# Nanobody substitutions against ribosomal protein uL24

The site on large ribosomal subunit protein uL24 from Chromohalobacter salexigens posed a problem of mixed chemistry. Arginines, an acidic loop and nonpolar side chains lay close together, so a binder had to accommodate both signs of charge and a hydrophobic patch on one surface. All structures and effects on binding described here came from prediction, and none from a laboratory test.

Target sequence: MRKIKRDDEVIVIAGKDKGKRGTIKRVLQDGCYVVSGVNMIKRHTKPNPMQGKQGGIVEREAPIHASNVAIFNQETGKADRVGFQIQEDGTKVRIYKSTQKQIDA

Starting nanobody (VHH) sequence: QVQLQESGGGLVQPGGSLRLSCTASESIDSLEIIGWYRQISGKERELVARIFIPVNLIDYSDSVKGRFTITRDNTKNTVYLQMNSLKRGDTAVYYCNAGYDWEDEENGIWGQGTQVTVSS

A model of the two together, with the target as the first chain:
């Protein structure tokens, strides 16, 4: 079971965007994330009429290393760690380590 | 679309080094992602190293960290993989892969591959 998943709210804990919060937009293979509103870049794209592209400046989130990101605990207002808990029915769920509450409620 | 040509594979003894090259048919700066994957016989292709070009973010698999280094030379449209401290488990076909959109991983462009064999 992965610690961080698509749609998790996270906070940047290192690098130029430290302190910014966002939602995991995409989990890339092998330990990189795209986080909404984090690591924004501008790219000039060229028109491509064959593909219906008009071109122009496009703003988008660039990837960030997973090590620079932590789960955000809204109850504490701080970065937290992901833990796991076996429920009474035997299912494994993710929890916030600081509060022991489920992430996926 | 970009075409990729790998070179530099061969036979090397354990502990040896090799440098792979991937030459692109267009500027590296036109790409969003370029890197190296490998296919060990009987296994699926796996990431080795990649560069997210616009942000110069380099990502290595855990199995090669500290031994392999990816670099680029934009004047030659070439990306290199320096492989040091090679082990028999590094024997694989190494593929260059590039893409115009890092969120569109399934539409990346592959080179034809170069064989690396680590054997005494």
């Amino acid at each position: 079971m992965r610690k961080i998943k698509r749609d998790d709210e996270v906070i940047v804990i290192a690098g130029k965007d430290k302190g910014k919060r966002g939602t995991i937009k995409r989990v890339l293979q092998d330990g990189c994330y795209v986080v909404s509103g984090v690591n924004m870049i501008k790219r000039h794209t060229k028109p491509n009429p064959m593909q219906g592209k008009q071109g122009g400046i496009v703003e988008r989130e660039a990837p960030i290393h997973a090590s620079n990101v932590a789960i955000f605990n809204q109850e504490t207002g701080k970065a937290d760690r992901v833990g796991f808990q076996i429920q009474e029915d035997g299912t494994k769920v993710r929890i916030y380590k600081s509060t022991q509450k489920q992430i996926d409620a | 679309q970009v075409q990729l040509q790998e070179s530099g594979g061969g036979l090397v003894q354990p502990g040896g080094s090799l440098r792979l090259s991937c030459t692109a048919s267009e500027s590296i700066d036109s790409l969003e992602i370029i890197g190296w994957y490998r296919q060990i016989s009987g296994k699926e292709r796996e990431l080795v190293a990649r560069i997210f070009i616009p942000v110069n973010l380099i990502d290595y698999s855990d199995s090669v960290k500290g031994r392999f280094t990816i670099t680029r030379d934009n004047t030659k449209n070439t990306v290199y993989l320096q492989m040091n401290s090679l082990k028999r488990g590094d024997t694989a076909v190494y593929y260059c892969n590039a893409g115009y959109d890092w969120e569109d991983e399934e539409n990346g462009i592959w080179g034809q591959g170069t064989q690396v064999t680590v054997s005494s």

Numbering ran sequentially along each chain and followed no antibody scheme. In the starting model, the binder's CDR2 lay across target Leu28, Gln29, Cys32 and the stretch from Ala62 to His65. Acidic residues in CDR1 and CDR3 paired with target Lys25, Arg26 and Arg60. Each step made substitutions in the best binder so far, called the template, and was compared with it.

Step 1. For the p.Trp102Phe variant, predicted binding to the target deteriorated. In CDR3, Trp102 had rested against target Ile41, Arg60, Ala62 and Pro63, whereas the phenylalanine variant could not be placed reliably. The smaller ring may have covered too little of this largely nonpolar patch. The starting design remained the template.

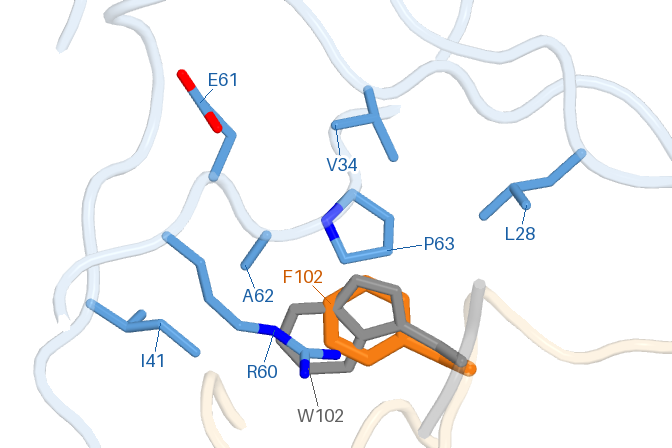
The p.Trp102Phe substitution, with the old side chain gray, the new one orange and target residues blue, including Ile41, Arg60, Ala62 and Pro63. Each close-up shows one of several predicted models, with close polar atoms joined by dashes; a bond that most other predictions lack is treated as absent in the text.

Step 2. Under p.Ile58Asn and p.Asp59Gly, modelled binding was far better. In CDR2, the backbone of Ile58 had hydrogen-bonded to target His65, and Asp59 had lain against target Cys32. Their replacements only grazed the target. However, binder Arg50 traded its hydrogen bond to the target Gln29 backbone for a salt bridge with target Asp30, which binder Phe52 now also touched. Binder Pro54 lost contact with target Arg43, and binder Glu103 lost its backbone bond to target Arg26. Removing an acid near Asp30 plausibly eased repulsion, although neither substitution was isolated. Both entered the template.

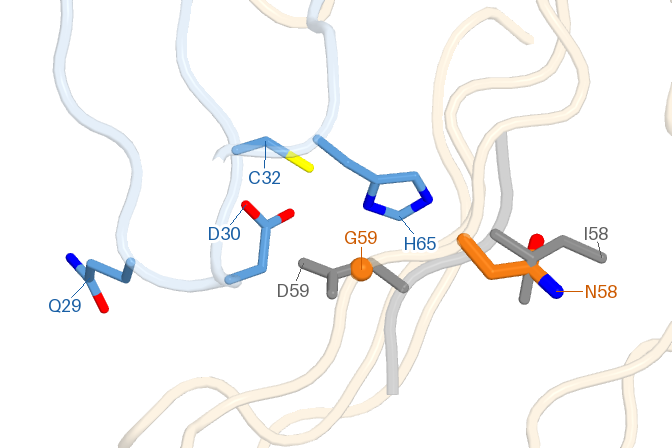
The p.Ile58Asn and p.Asp59Gly substitutions beside target Gln29, Asp30, Cys32 and His65.

Step 3. Given p.Asp29Ser, the binder was expected to bind about as well as before. This CDR1 position had no consistent contact with the target as either aspartate or serine, so the lost charge had no evident partner. The template kept Asp29.

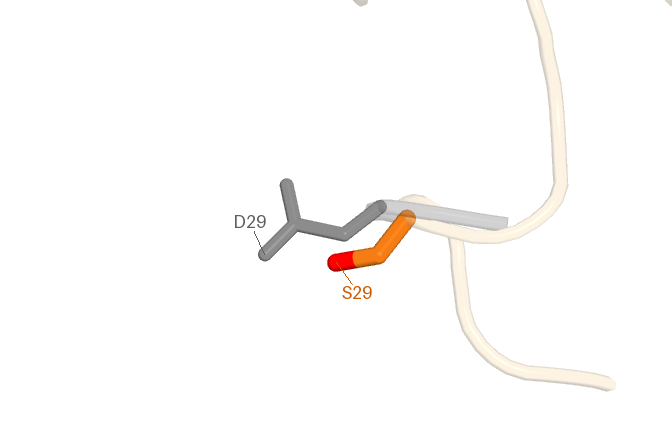
The p.Asp29Ser substitution, with no target residue near enough to draw.

Step 4. With p.Phe52Tyr in place, the target was predicted to be engaged better than by the template. Phe52 in CDR2 had contacted target Leu28, Asp30 and Pro63. Tyrosine gave up Leu28, kept the others and formed a hydrogen bond to Asp30. Its hydroxyl probably supplied a donor for the carboxylate while the ring stayed on the proline. Tyr52 was carried forward.

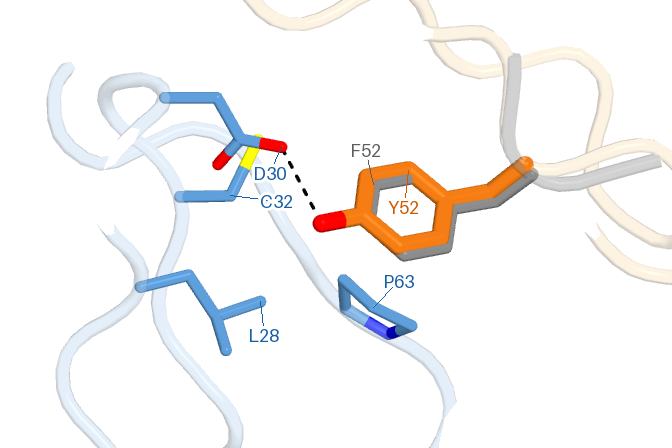
The p.Phe52Tyr substitution among target Leu28, Asp30, Cys32 and Pro63.

Step 5. For the p.Glu32Lys and p.Tyr52Thr variant, computed binding deteriorated sharply. Glu32 in CDR1 had formed salt bridges with target Arg43 and Arg60, and Tyr52 had spanned target Asp30 and Pro63. No dependable arrangement emerged for the variant. Lysine would face like charges, and threonine would lack the ring's reach, so either could have been responsible. Neither was kept.

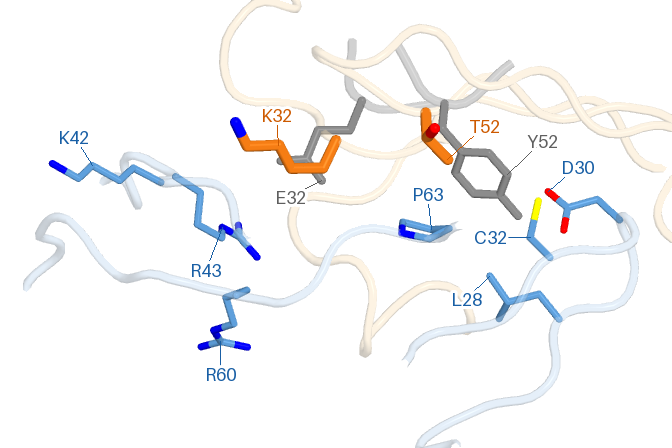
The p.Glu32Lys and p.Tyr52Thr substitutions near target Asp30, Arg43, Arg60 and Pro63.

Step 6. Under p.Gly59His and p.Trp102Glu, predicted binding was far worse, and the model left the binder's position uncertain. Gly59 had just brushed target Asp30 and Cys32, where histidine may have been too bulky. Glutamate would put a charge where Trp102 had covered target Ile41, Ala62 and Pro63, perhaps outweighing any attraction to target Arg60. The template stood.

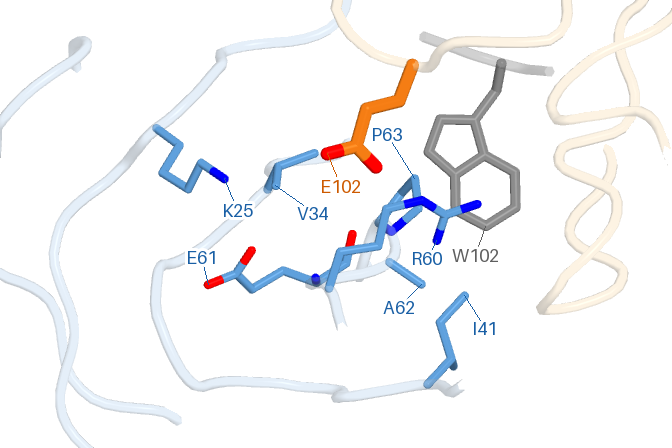
The p.Trp102Glu substitution amid target Ile41, Arg60, Ala62 and Pro63.

Step 7. Given p.Gly59Tyr, the binder was expected to bind much worse. Tyrosine pressed on target Asp30, which glycine had only skimmed, and the backbone hydrogen bond between binder framework Tyr60 and Asp30 disappeared. Binder Leu47 and Leu57 also came away from target Gln29 and Cys32, respectively. New contacts from binder Pro54 to target Ile41 and binder Glu103 to target Arg26 did not compensate. The ring probably held the two backbones apart, and Gly59 stayed.

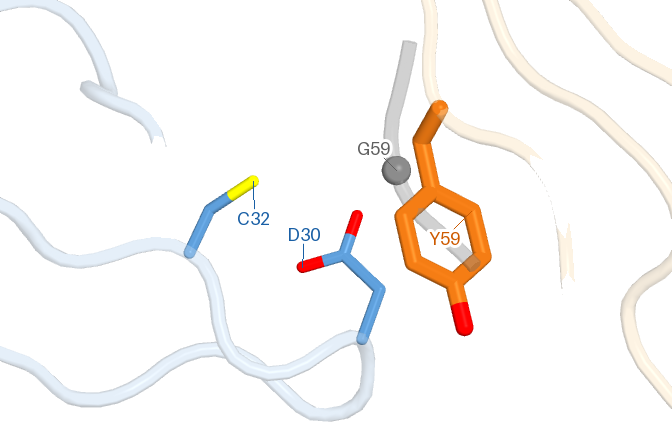
The p.Gly59Tyr substitution next to target Asp30 and Cys32.

Step 8. With p.Tyr100Glu and p.Glu106Gly in place, the modelled target was engaged about as well as by the template. In CDR3, position 100 stayed at the fringe of target Arg43, and position 106 had no lasting contact either way. Hydrogen bonds appeared from binder Trp102 to the target Glu61 backbone and from the binder Glu103 backbone to target Arg26, without evident benefit. The pair was set aside.

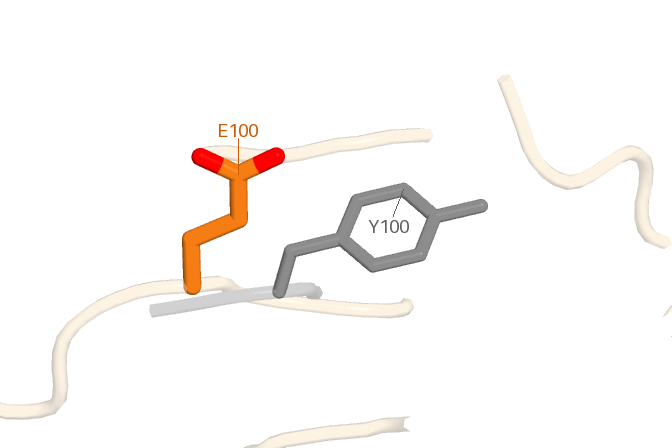
The p.Tyr100Glu substitution, with no target residue within drawing range.

Step 9. For the p.Tyr52Phe and p.Asn58Thr variant, predicted binding deteriorated greatly. Phenylalanine still lay on target Asp30 and Pro63 but lost the hydrogen bond to Asp30, undoing step 4. Threonine, like asparagine, hardly reached target His65. The loss exceeded the gain in step 4, so Thr58 may have contributed in a way the contacts did not explain. Neither was adopted.

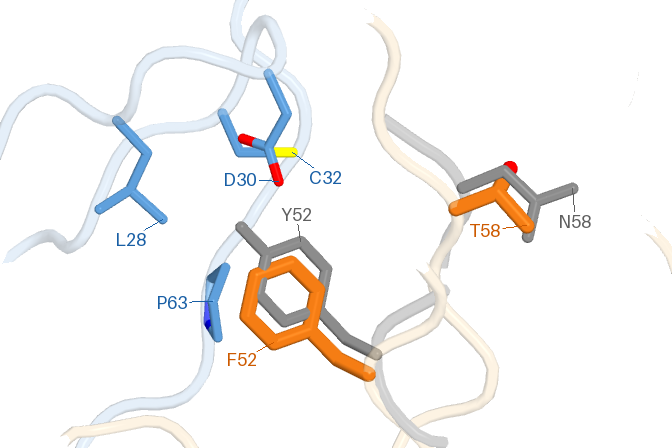
The p.Tyr52Phe and p.Asn58Thr substitutions, with target Leu28, Asp30, Cys32 and Pro63.

Step 10. Under p.Tyr100Arg and p.Glu105Gln, computed binding was worse. Arg100 lost tyrosine's faint contact with target Arg43, and neutral Gln105 lost the salt bridge that Glu105 had made from CDR3 to target Arg26. Both made the loop less negative opposite a basic surface, a likely cause, although their shares could not be separated. The template was unchanged.

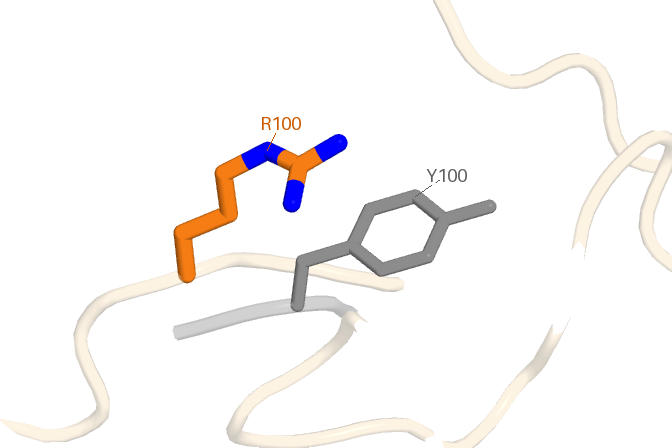
The p.Tyr100Arg substitution, with no target residue close enough to show.

Step 11. Given p.Asp29Ser and p.Gly108Arg, the binder was expected to bind better. Neither the CDR1 position nor the CDR3 position held a contact with the target before or after, so the contacts did not explain the gain. Ser29 alone had made little difference on an earlier template, which pointed tentatively to Arg108, but that substitution was never tried alone. Both joined the template.

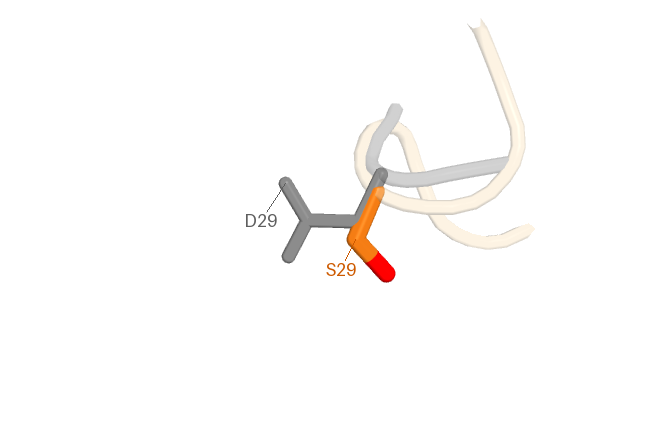
The p.Asp29Ser substitution from this pair, with no target residue near enough to appear.

Step 12. With p.Asp101Asn in place, the target was predicted to be engaged about as well as by the template. Asp101 in CDR3 had lain against target Arg43 and formed salt bridges with it and target Arg60. The similarly sized asparagine stayed against Arg43 and hydrogen-bonded to Arg60. A small polar acceptor thus seemed sufficient, perhaps because binder Glu32 and Glu103 still supplied negative charge nearby. Asp101 was retained.

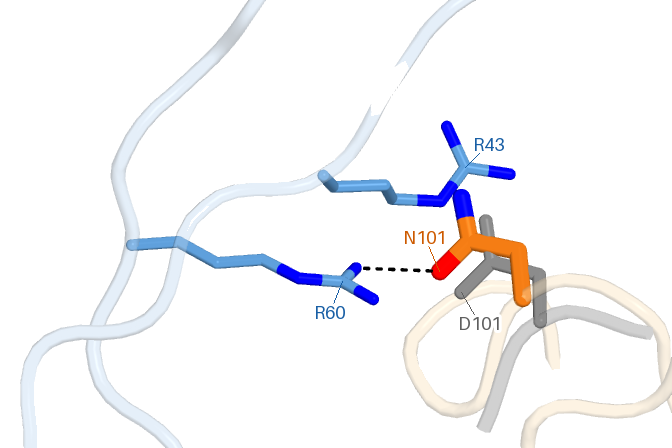
The p.Asp101Asn substitution facing target Arg43 and Arg60.

Step 13. For the p.Gly59Asp and p.Trp102Tyr variant, modelled binding deteriorated steeply, and no trustworthy complex was obtained. Aspartate returned an acid to where glycine had skirted target Asp30 and Cys32. Tyrosine offered a smaller ring than tryptophan to the patch around target Ile41 and Pro63. Steps 1 and 2 suggested that both could have been costly, and both were dropped.

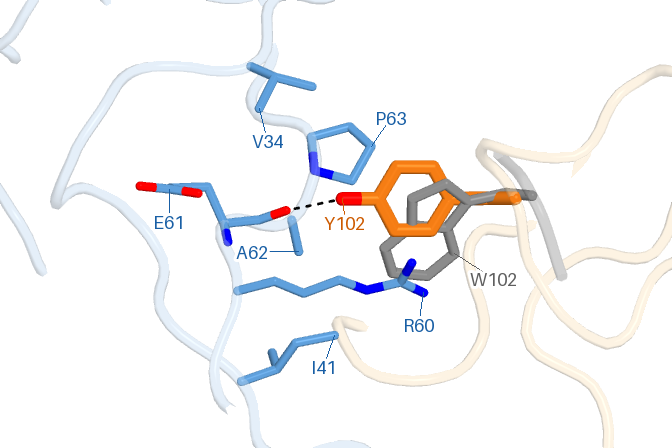
The p.Trp102Tyr substitution near target Ile41, Arg60, Ala62 and Pro63.

Step 14. Under p.Arg50Asn and p.Asn58Ile, predicted binding was far worse, with no reliable placement of the binder. Arg50 in CDR2 had formed a salt bridge with target Asp30, which a short, neutral asparagine could not reproduce. Asn58 had only lightly touched target Cys32 and His65, and the cost of restoring isoleucine there remained unknown. The template was kept.

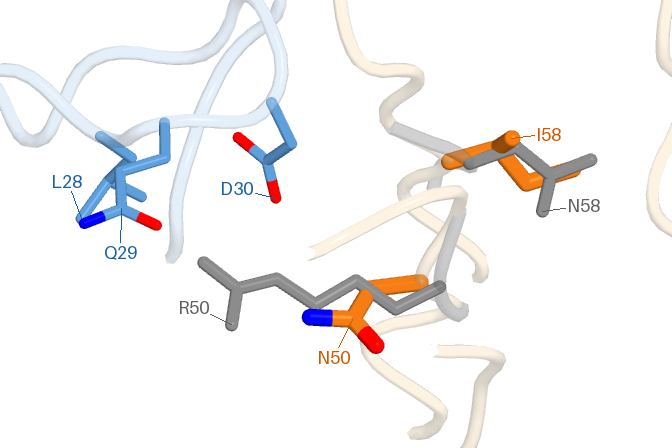
The p.Arg50Asn and p.Asn58Ile variant laid onto the earlier design's pose, with target Leu28, Gln29 and Asp30.

Step 15. Given p.Asn58Gln and p.Asp101Tyr, the binder was expected to bind much worse. Gln58 remained marginal, near target His65. Tyr101 lost aspartate's salt bridges to target Arg43 and Arg60 and merely grazed Arg60. Binder Trp102 shifted from target Ile41 toward Val34, and binder Glu105 lost target Arg26, while binder Tyr52 and Pro54 picked up target Leu28 and Ile41. Since neutral asparagine had been tolerated at 101, the ring's bulk may have displaced CDR3, though Gln58 could have contributed. Neither was retained.

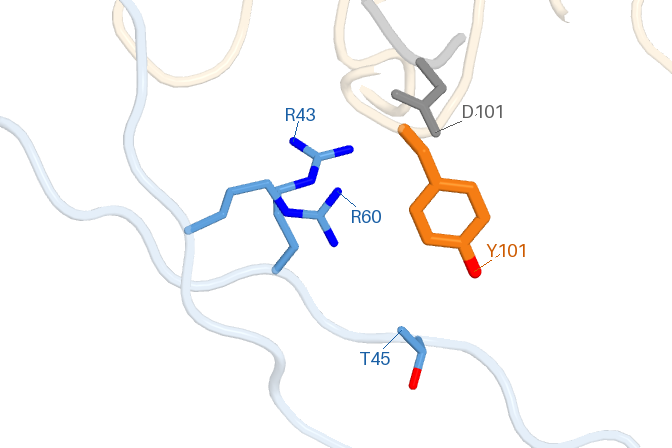
The p.Asp101Tyr substitution beside target Arg43, Thr45 and Arg60.

Step 16. With p.Arg50Asn and p.Asp101Arg in place, the target was predicted to be engaged far worse than by the template. The variant had no well-defined position on the target. Asn50 removed the charged partner of target Asp30, and Arg101 put a long cation where aspartate had paired with target Arg43 and Arg60. Either might have sufficed, and the template stood.

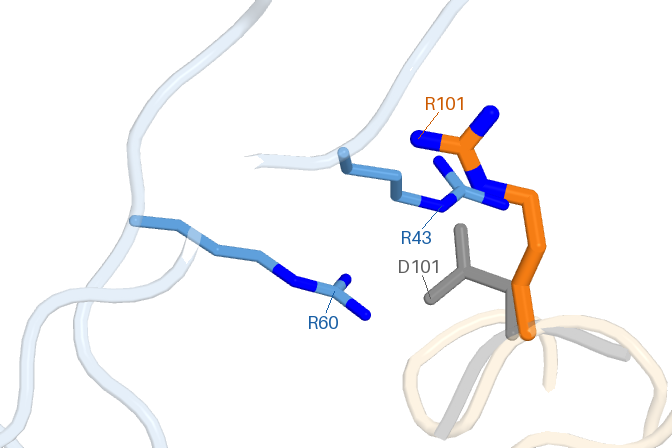
The p.Asp101Arg substitution, with the variant laid onto the earlier design's pose beside target Arg43 and Arg60.

Step 17. For the p.Tyr52Glu and p.Glu103Lys variant, computed binding deteriorated markedly, and the complex could not be modelled with confidence. Glu52 replaced the ring on target Pro63 and the donor to target Asp30 with an acid. Lys103 reversed the CDR3 charge that had paired with target Arg60. Repulsion was plausible at both places, and neither substitution was kept.

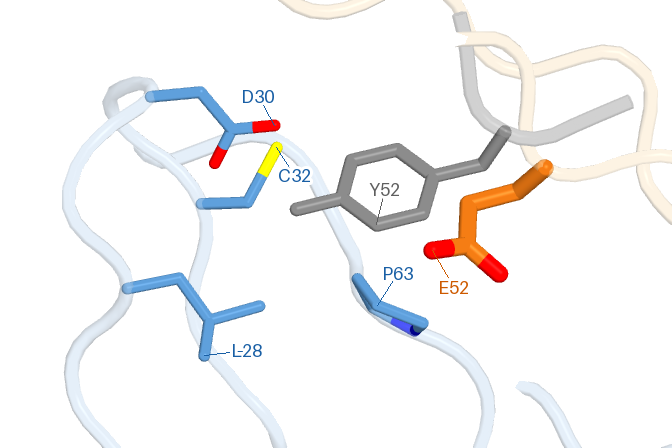
The p.Tyr52Glu substitution near target Leu28, Asp30, Cys32 and Pro63.

Step 18. Under p.Tyr52Asp and p.Glu103Trp, predicted binding was far worse, and the binder's placement was unresolved. Asp52 would face target Asp30 with a like charge and leave target Pro63 without tyrosine's cover. Trp103 could not replace glutamate's salt bridge to target Arg60. Their separate effects were unknown, and both were discarded.

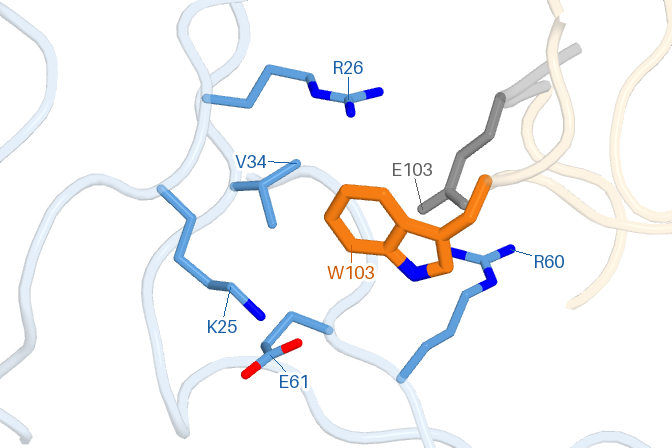
The p.Glu103Trp substitution near target Lys25, Arg26, Arg60 and Glu61.

The best design overall was the template from step 11, carrying p.Asp29Ser, p.Phe52Tyr, p.Ile58Asn, p.Asp59Gly and p.Gly108Arg. It was predicted to bind far better than the starting nanobody, and its interface was modelled with confidence.

Final sequence: QVQLQESGGGLVQPGGSLRLSCTASESISSLEIIGWYRQISGKERELVARIYIPVNLNGYSDSVKGRFTITRDNTKNTVYLQMNSLKRGDTAVYYCNAGYDWEDEENRIWGQGTQVTVSS

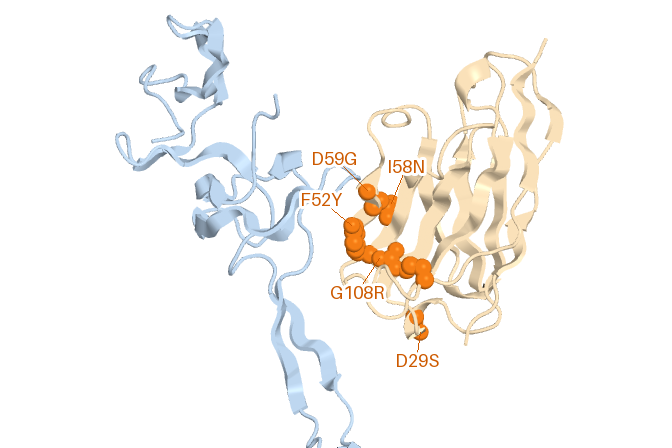
The whole final complex, with the target pale blue, the binder pale orange and the side chains that differ from the start as orange spheres.

At the target's acidic loop, the predictions favored a cation at binder position 50 and an aromatic hydrogen-bond donor at 52, both directed at target Asp30. They also favored glycine at 59, which apparently let the backbone of binder Tyr60 reach the same residue. Asparagine accompanied the best designs at 58, although its own role was never isolated.

On the nonpolar patch, the predictions favored tryptophan at binder position 102 over target Ile41, Ala62 and Pro63, with binder Val55 and Leu57 covering the adjoining surface. Opposite target Arg26, Arg43 and Arg60, the preferred designs had acids at binder positions 32, 103 and 105, and aspartate or asparagine at 101. The changes to avoid, several seen only in pairs, were bulk or negative charge at 59, an acid or loss of the ring at 52, a smaller side chain at 102, loss of Arg50, and cations or large rings in place of the acids facing the target's arginines.